A nanobody against the UPF0102 protein HYW15_00700

The target is HYW15_00700, a UPF0102 family protein from the Parcubacteria group. Its site consists of a helix and a neighboring strand, with hydrophobic side chains in the middle and charged ones around the rim. The binder is a 119-residue nanobody. Every structure and every effect on binding described here is computed, not measured.

Target sequence: MKTQKQVVGNIGEDLASMFLMKHGFKVIERNYRKKWGEIDIVAEKEGVLHFVEVKAISNPNFRPEDAMRAWKKQRLSRAIRTYLLDHKIPDETDFRIDIAAVFLDFLHKKARIRMLENVNL

Starting nanobody: QLQLVESGGGLVQPGGSLRLSCEASGFSISPLYFYWYRQAPGKQRELVAFINSGDGTLYADSVKGRFTISRDNAKNTVYLQMNSLRPEDTAIYYCVTIRDLGDGSTFYWGKGTPVTVSS

A model of the two together, with the target as the first chain:
Amino acid sequence: MKTQKQVVGNIGEDLASMFLMKHGFKVIERNYRKKWGEIDIVAEKEGVLHFVEVKAISNPNFRPEDAMRAWKKQRLSRAIRTYLLDHKIPDETDFRIDIAAVFLDFLHKKARIRMLENVNL
Amino acid sequence: QLQLVESGGGLVQPGGSLRLSCEASGFSISPLYFYWYRQAPGKQRELVAFINSGDGTLYADSVKGRFTISRDNAKNTVYLQMNSLRPEDTAIYYCVTIRDLGDGSTFYWGKGTPVTVSS
């Protein structure tokens, strides 16, 4: 049986993908995973790659700015470098890193998403 | 109070057809986009079909040519016509919408309607 935290995370990524599709993104890949790091969603819009970290949250007071701690930034950075190498994408290629904070309300079967765009590593 | 209620699921033999409905209350569906998702026991949730506020649609490869999403704004309802059903279509089907309000976007989904395809 999945824990509530696992259920929250799975639904959050689905909702983030829906949001991206609605706003003109092409979702290229989800759950790109290596031992040293992972990327939740890889997407593209207008020729620009976006690496999207999804944070599924049940607490409405959580701030999206608090979602990216230093150790998590290092893991994401390593995964991005690996992704670029795997796909033979030049090191100087522009890309964006976004955080999708998904606030879930299972009782009322709804959720709110807020995007923190172009976060620095 | 925005609510979505799915209906029309049931038990059907392979090759059969079902029409799912997603009825909305508390808001007009006219400006909204809708998604049908499904989840089989022990499997990941899967997007089935998408419809924008006009006539734009998108389908999962596994259902192209067999399923059709549609809307009837006068009845405030979205449909999923499922033809040529297969055992692997067995799942709980969910209707989902997204509204852009103020500085964010809000998703709503229903309880789901179960579909079983079995001989």

Residues are numbered sequentially along each chain, not by an antibody scheme. The target helix presents L15, M18 and F19 between D14 and K22, and the nanobody's CDR3 runs alongside the target strand from K109 to I113. Each design is made from the running best, initially the starting nanobody.

The G104P variant is predicted to bind far worse than the running best. The CDR3 glycine only grazes target R112 and I113, yet with proline the nanobody cannot be placed reliably. Proline restricts the backbone, so the loop may need a conformation that glycine allows.

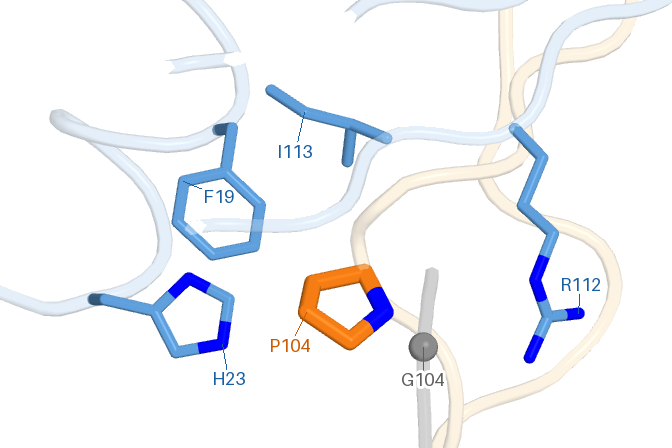
G104P laid onto the earlier design's pose near target F19, H23, R112 and I113, with the old side chain gray, the new one orange and target residues blue. Only one of the repeated predictions is pictured each time, with dashes for its possible hydrogen bonds; some don't hold up in repeat predictions, and the text doesn't count them.

For G104R with F107D, the computed effect on binding is strongly unfavorable. Binder F107 lies against target L15, M18, F19, A111 and I113 and makes a backbone hydrogen bond with A111, whereas G104 hardly meets the target. The variant has no dependable bound arrangement. Burying a carboxylate in that hydrophobic patch is probably costly, although the two mutations cannot be judged separately.

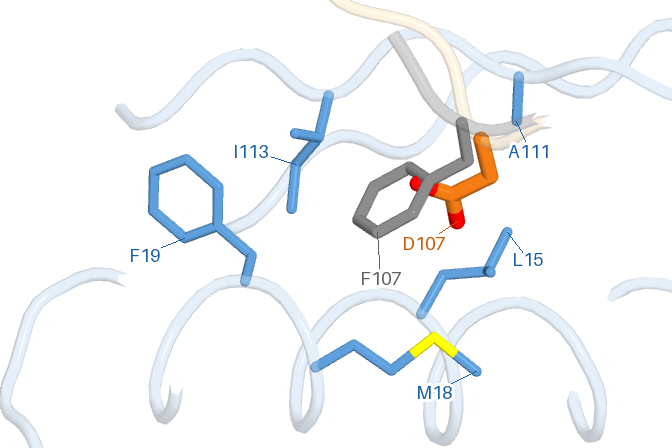
F107D laid onto the earlier design's pose, with target L15, M18, F19, A111 and I113.

The I98F variant seems, in the prediction, to bind far less strongly than the running best. The CDR3 isoleucine rests against target F19 and K22, and with phenylalanine no convincing complex emerges. The space may fit a branched aliphatic side chain but not a longer, rigid ring.

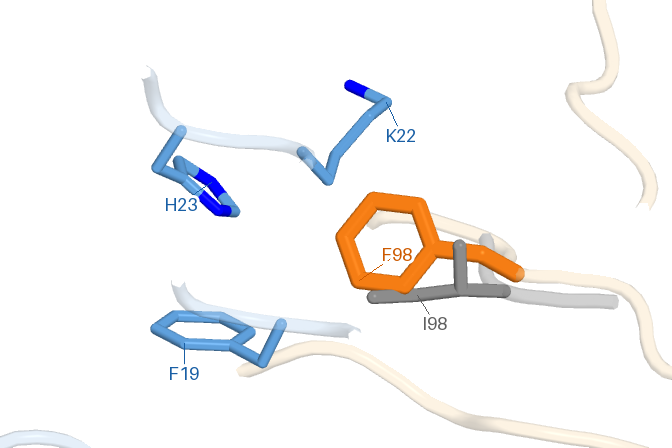
I98F beside target F19, K22 and H23.

With Y33A on the binder, predicted affinity increases, and this design becomes the running best. Alanine in CDR1 still touches target K22, as tyrosine did. Binder F50 now reaches K22 too, while binder F107 loses its packing against target A111. Removing the large ring may let the surrounding surface settle more closely around the lysine.

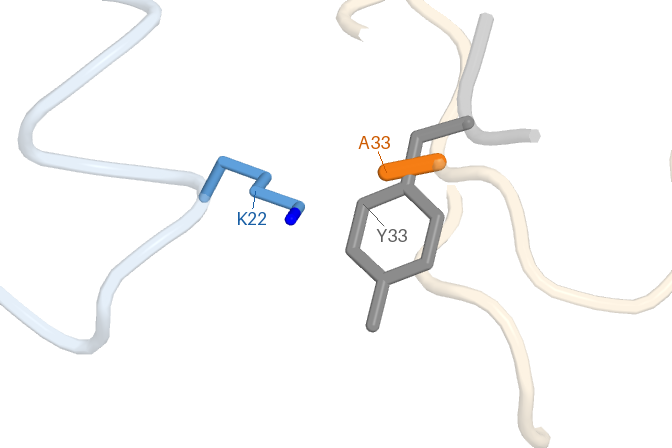
Y33A beside target K22.

Adding T106E gives a design expected to bind more strongly, and the mutation is carried forward with Y33A. Threonine leans on target K110, whereas glutamate lies against target R112, and binder K111 loses touch with target K109. An acidic side chain plausibly suits this basic strand, although it forms no salt bridge in this model.

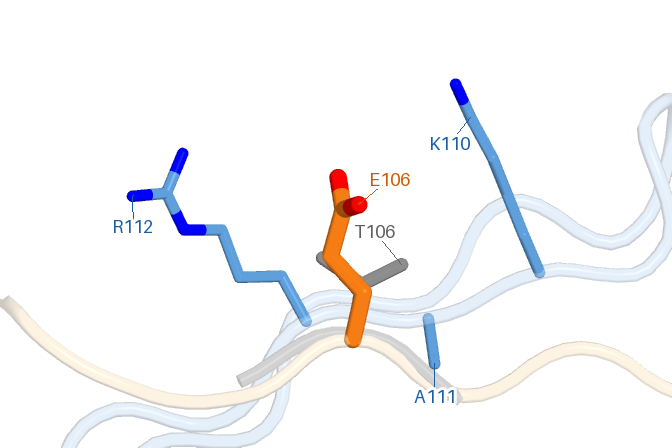
T106E with target K110, A111 and R112.

By the model's reckoning, the F107W variant is a far weaker binder than the running best. Phenylalanine spans the hydrophobic patch between the target's helix and strand, but tryptophan leaves the nanobody's position uncertain. Aromatic character alone appears insufficient, perhaps because the indole is too large.

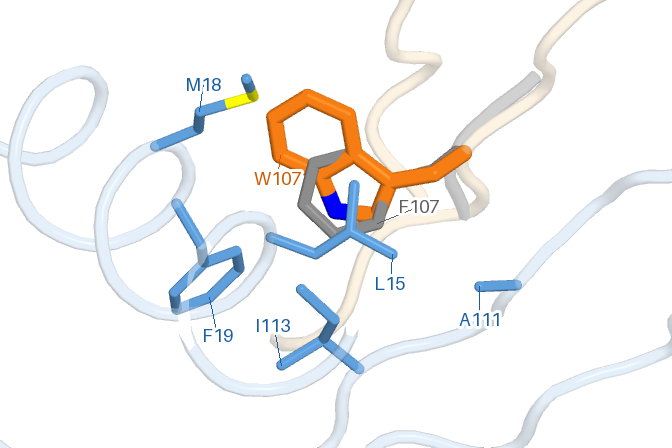
F107W among target L15, M18, F19, A111 and I113.

The S105Y design is judged far worse in predicted binding. Serine touches target F19 and shares a backbone hydrogen bond with target I113, while tyrosine keeps only the F19 contact. Binder D100 also loses its salt bridge to target K22 and its hydrogen bond to H23, and binder E106 parts from target R112. These scattered losses suggest that the bulky ring displaces the loop.

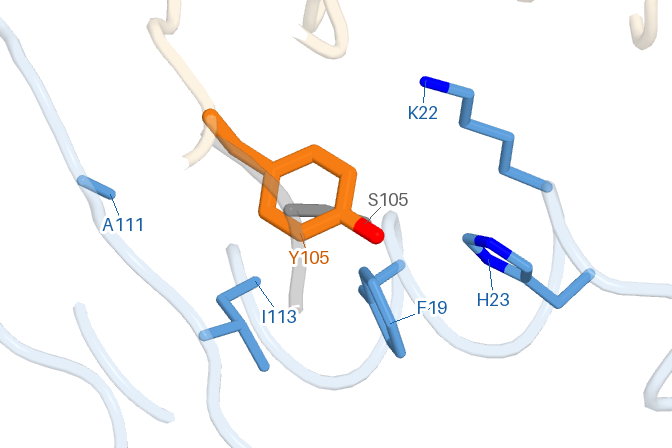
S105Y with target F19, K22, H23, A111 and I113.

The modelled effect of D100N is strongly unfavorable for binding. Aspartate pairs with the charge of target K22 and hydrogen-bonds to H23, but asparagine scarcely reaches either. Since the two side chains are nearly the same size, the lost negative charge is the likely cause.

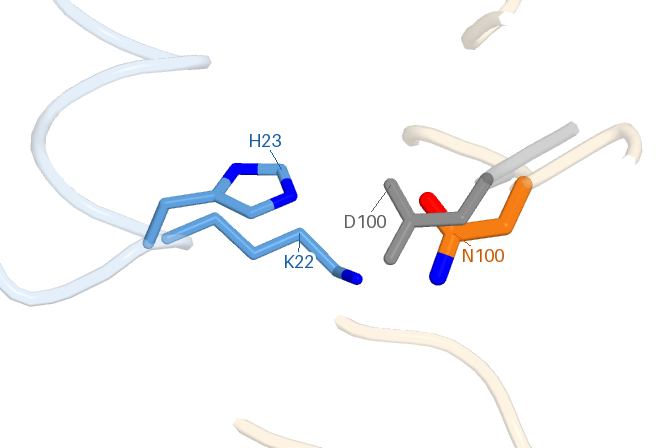
D100N beside target K22 and H23.

The variant combining G102P and E106I appears, by computation, to bind more strongly, and it becomes the running best with Y33A retained. Neither glycine nor proline at binder position 102 keeps a lasting contact with the target, and isoleucine lies against target R112 just as glutamate did. Proline may stiffen the loop, and β-branched isoleucine may favor an extended backbone, but the contacts do not reveal which mutation helps.

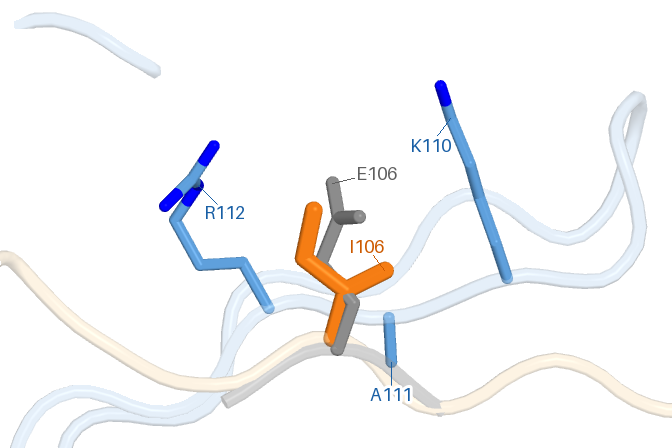
E106I with target K110, A111 and R112.

With S105I, predicted affinity falls far below that of the running best. Serine supplies the contact with target F19 and the backbone bond to I113, whereas the isoleucine variant cannot be positioned with confidence. Together with the tyrosine result, this suggests little room for a larger side chain.

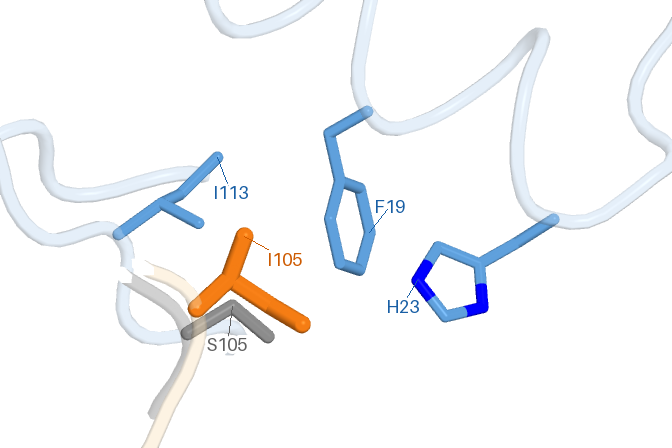
S105I near target F19, H23 and I113.

The D100Y design is computed to bind far more weakly. In place of aspartate's links to target K22 and H23, there is no trustworthy interface to inspect. Tyrosine removes the charge, as asparagine does, and adds bulk that may be hard to accommodate.

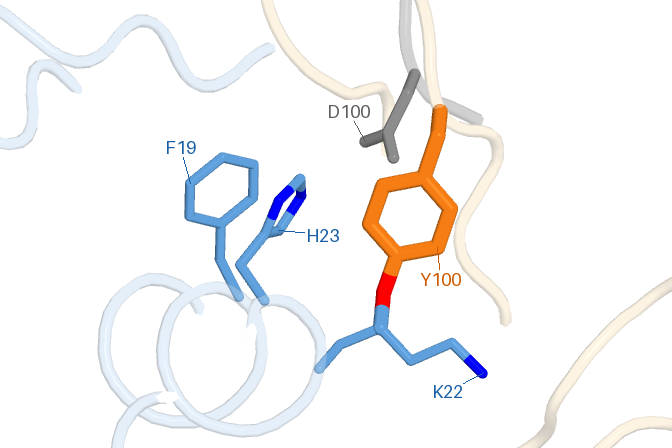
D100Y near target F19, K22 and H23.

The model rates D100H a far weaker binder than the running best. Histidine only brushes target K22 and H23, giving up both the salt bridge and the hydrogen bond. A new contact between binder I106 and target K110 apparently cannot compensate, and polarity seems no substitute for negative charge.

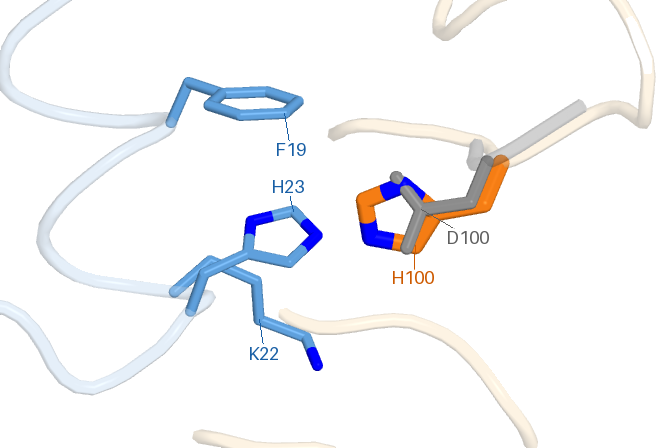
D100H near target F19, K22 and H23.

When Y35V is paired with F107W, predicted binding is far worse. Binder Y35 in CDR1 rests on target M18 and hydrogen-bonds to its backbone, and binder F107 touches the same methionine. With both changed, no reliable complex is obtained. F107W alone was already strongly disfavored in an earlier design, so the valine's share is unknown.

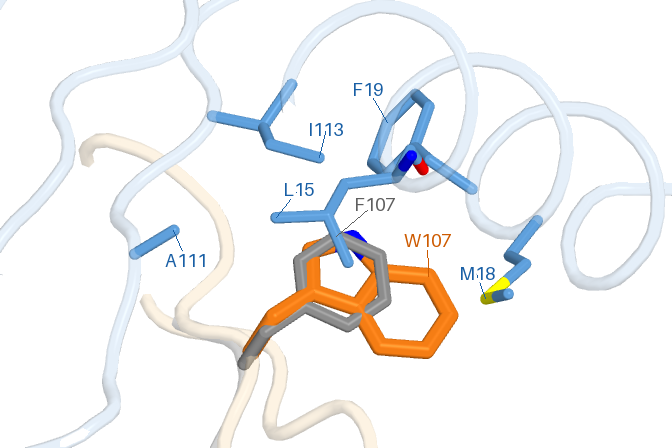
F107W with target L15, M18, F19, A111 and I113.

G104P, now made in the loop carrying P102 and I106, has a strongly unfavorable computed effect on binding. Glycine skims target R112, I113 and R114, while proline packs against R112. The closer contact does not explain the decline, and backbone strain remains a plausible reason in both settings.

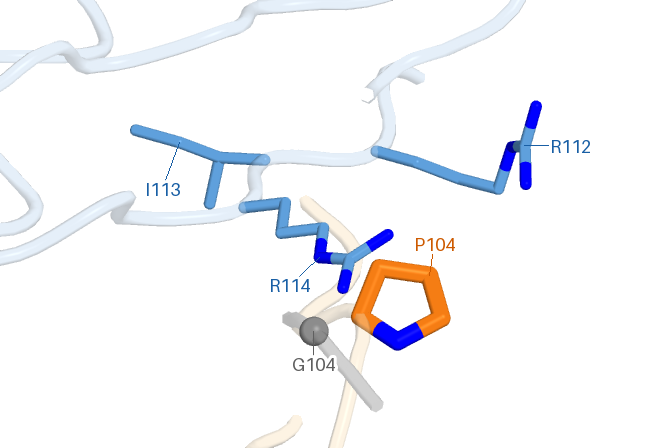
G104P beside target R112, I113 and R114.

The design with V96A and Y108L is predicted to hold the target far less strongly. Valine touches target M18, but alanine falls short, and binder Y37 loses its M18 contact as well. Leucine gives up tyrosine's packing against target K110 for glancing contact with target H108, K109 and K110. Both mutations thin the interface, and either or both could be responsible.

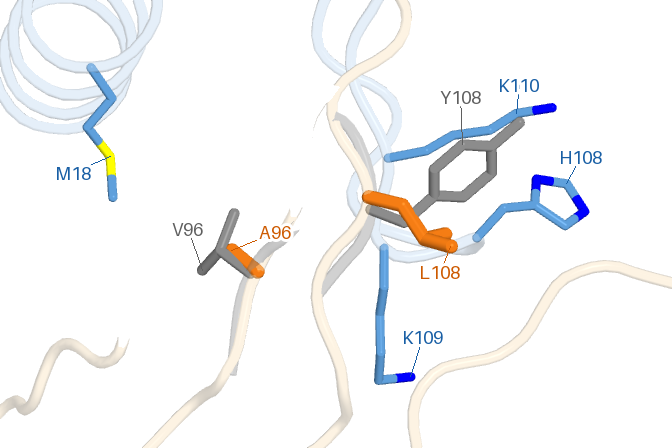
Y108L and V96A with target M18, H108, K109 and K110.

With Y35L on the binder, modelled affinity decreases. Leucine still meets target M18 but has no hydroxyl to bond to its backbone. The packing shifts: binder I98 gains contact with M18, binder Y37 loses it, and binder F107 gains contact with target A111. The new contacts seem not to repay the lost packing and hydrogen bond.

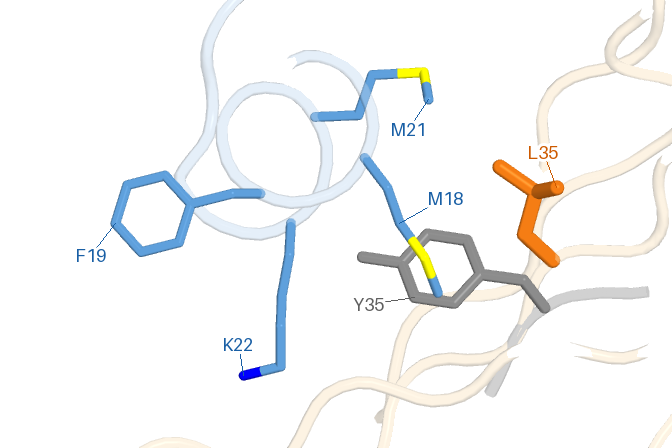
Y35L with target M18, F19, M21 and K22.

The design combining D100A and I106E is expected to bind more weakly than the running best. Alanine abandons target K22 and H23, while glutamate turns isoleucine's contact with target R112 into a salt bridge. Binder L101 also reaches R112, and binder Y35 reaches target M21. These gains may explain why the decline is milder than for the other D100 replacements, although the two mutations' effects are not separated here.

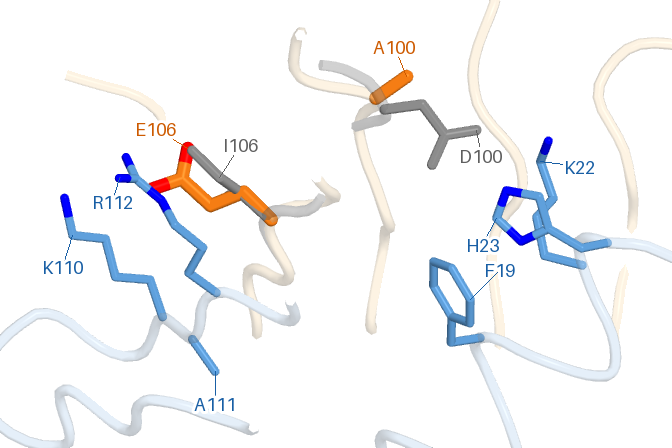
I106E and D100A with target F19, K22, H23, K110, A111 and R112.

The best design overall carries Y33A, G102P and T106I relative to the start. It is predicted to bind far better than the starting nanobody, and its interface is modelled with confidence.

Final nanobody: QLQLVESGGGLVQPGGSLRLSCEASGFSISPLAFYWYRQAPGKQRELVAFINSGDGTLYADSVKGRFTISRDNAKNTVYLQMNSLRPEDTAIYYCVTIRDLPDGSIFYWGKGTPVTVSS

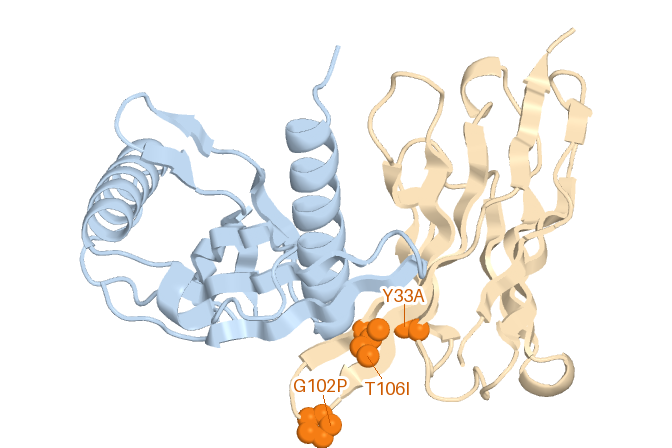
The whole final complex, with the target pale blue, the binder pale orange and the side chains that differ from the start as orange spheres.

The predictions favor a binder that covers the target's hydrophobic patch while pairing with its strand. Binder F107 sits at the center, and S105, F107 and W109 make backbone hydrogen bonds to target I113, A111 and K109, respectively. Binder Y35, Y37 and V96 surround target M18, with a hydrogen-bonding tyrosine preferred to leucine at 35, and the aliphatic I98 meets target F19 and K22. At the rim, binder D100 supplies a carboxylate for target K22 and H23, while binder R45 and D103, neither of them varied, pair with target D14 and R112.

The predictions also favor alanine over tyrosine at binder position 33, and proline at 102 together with isoleucine at 106. They disfavor added bulk at 98, 105 and 107, proline at 104, loss of the acid at 100, and trimming 96 and 108 together.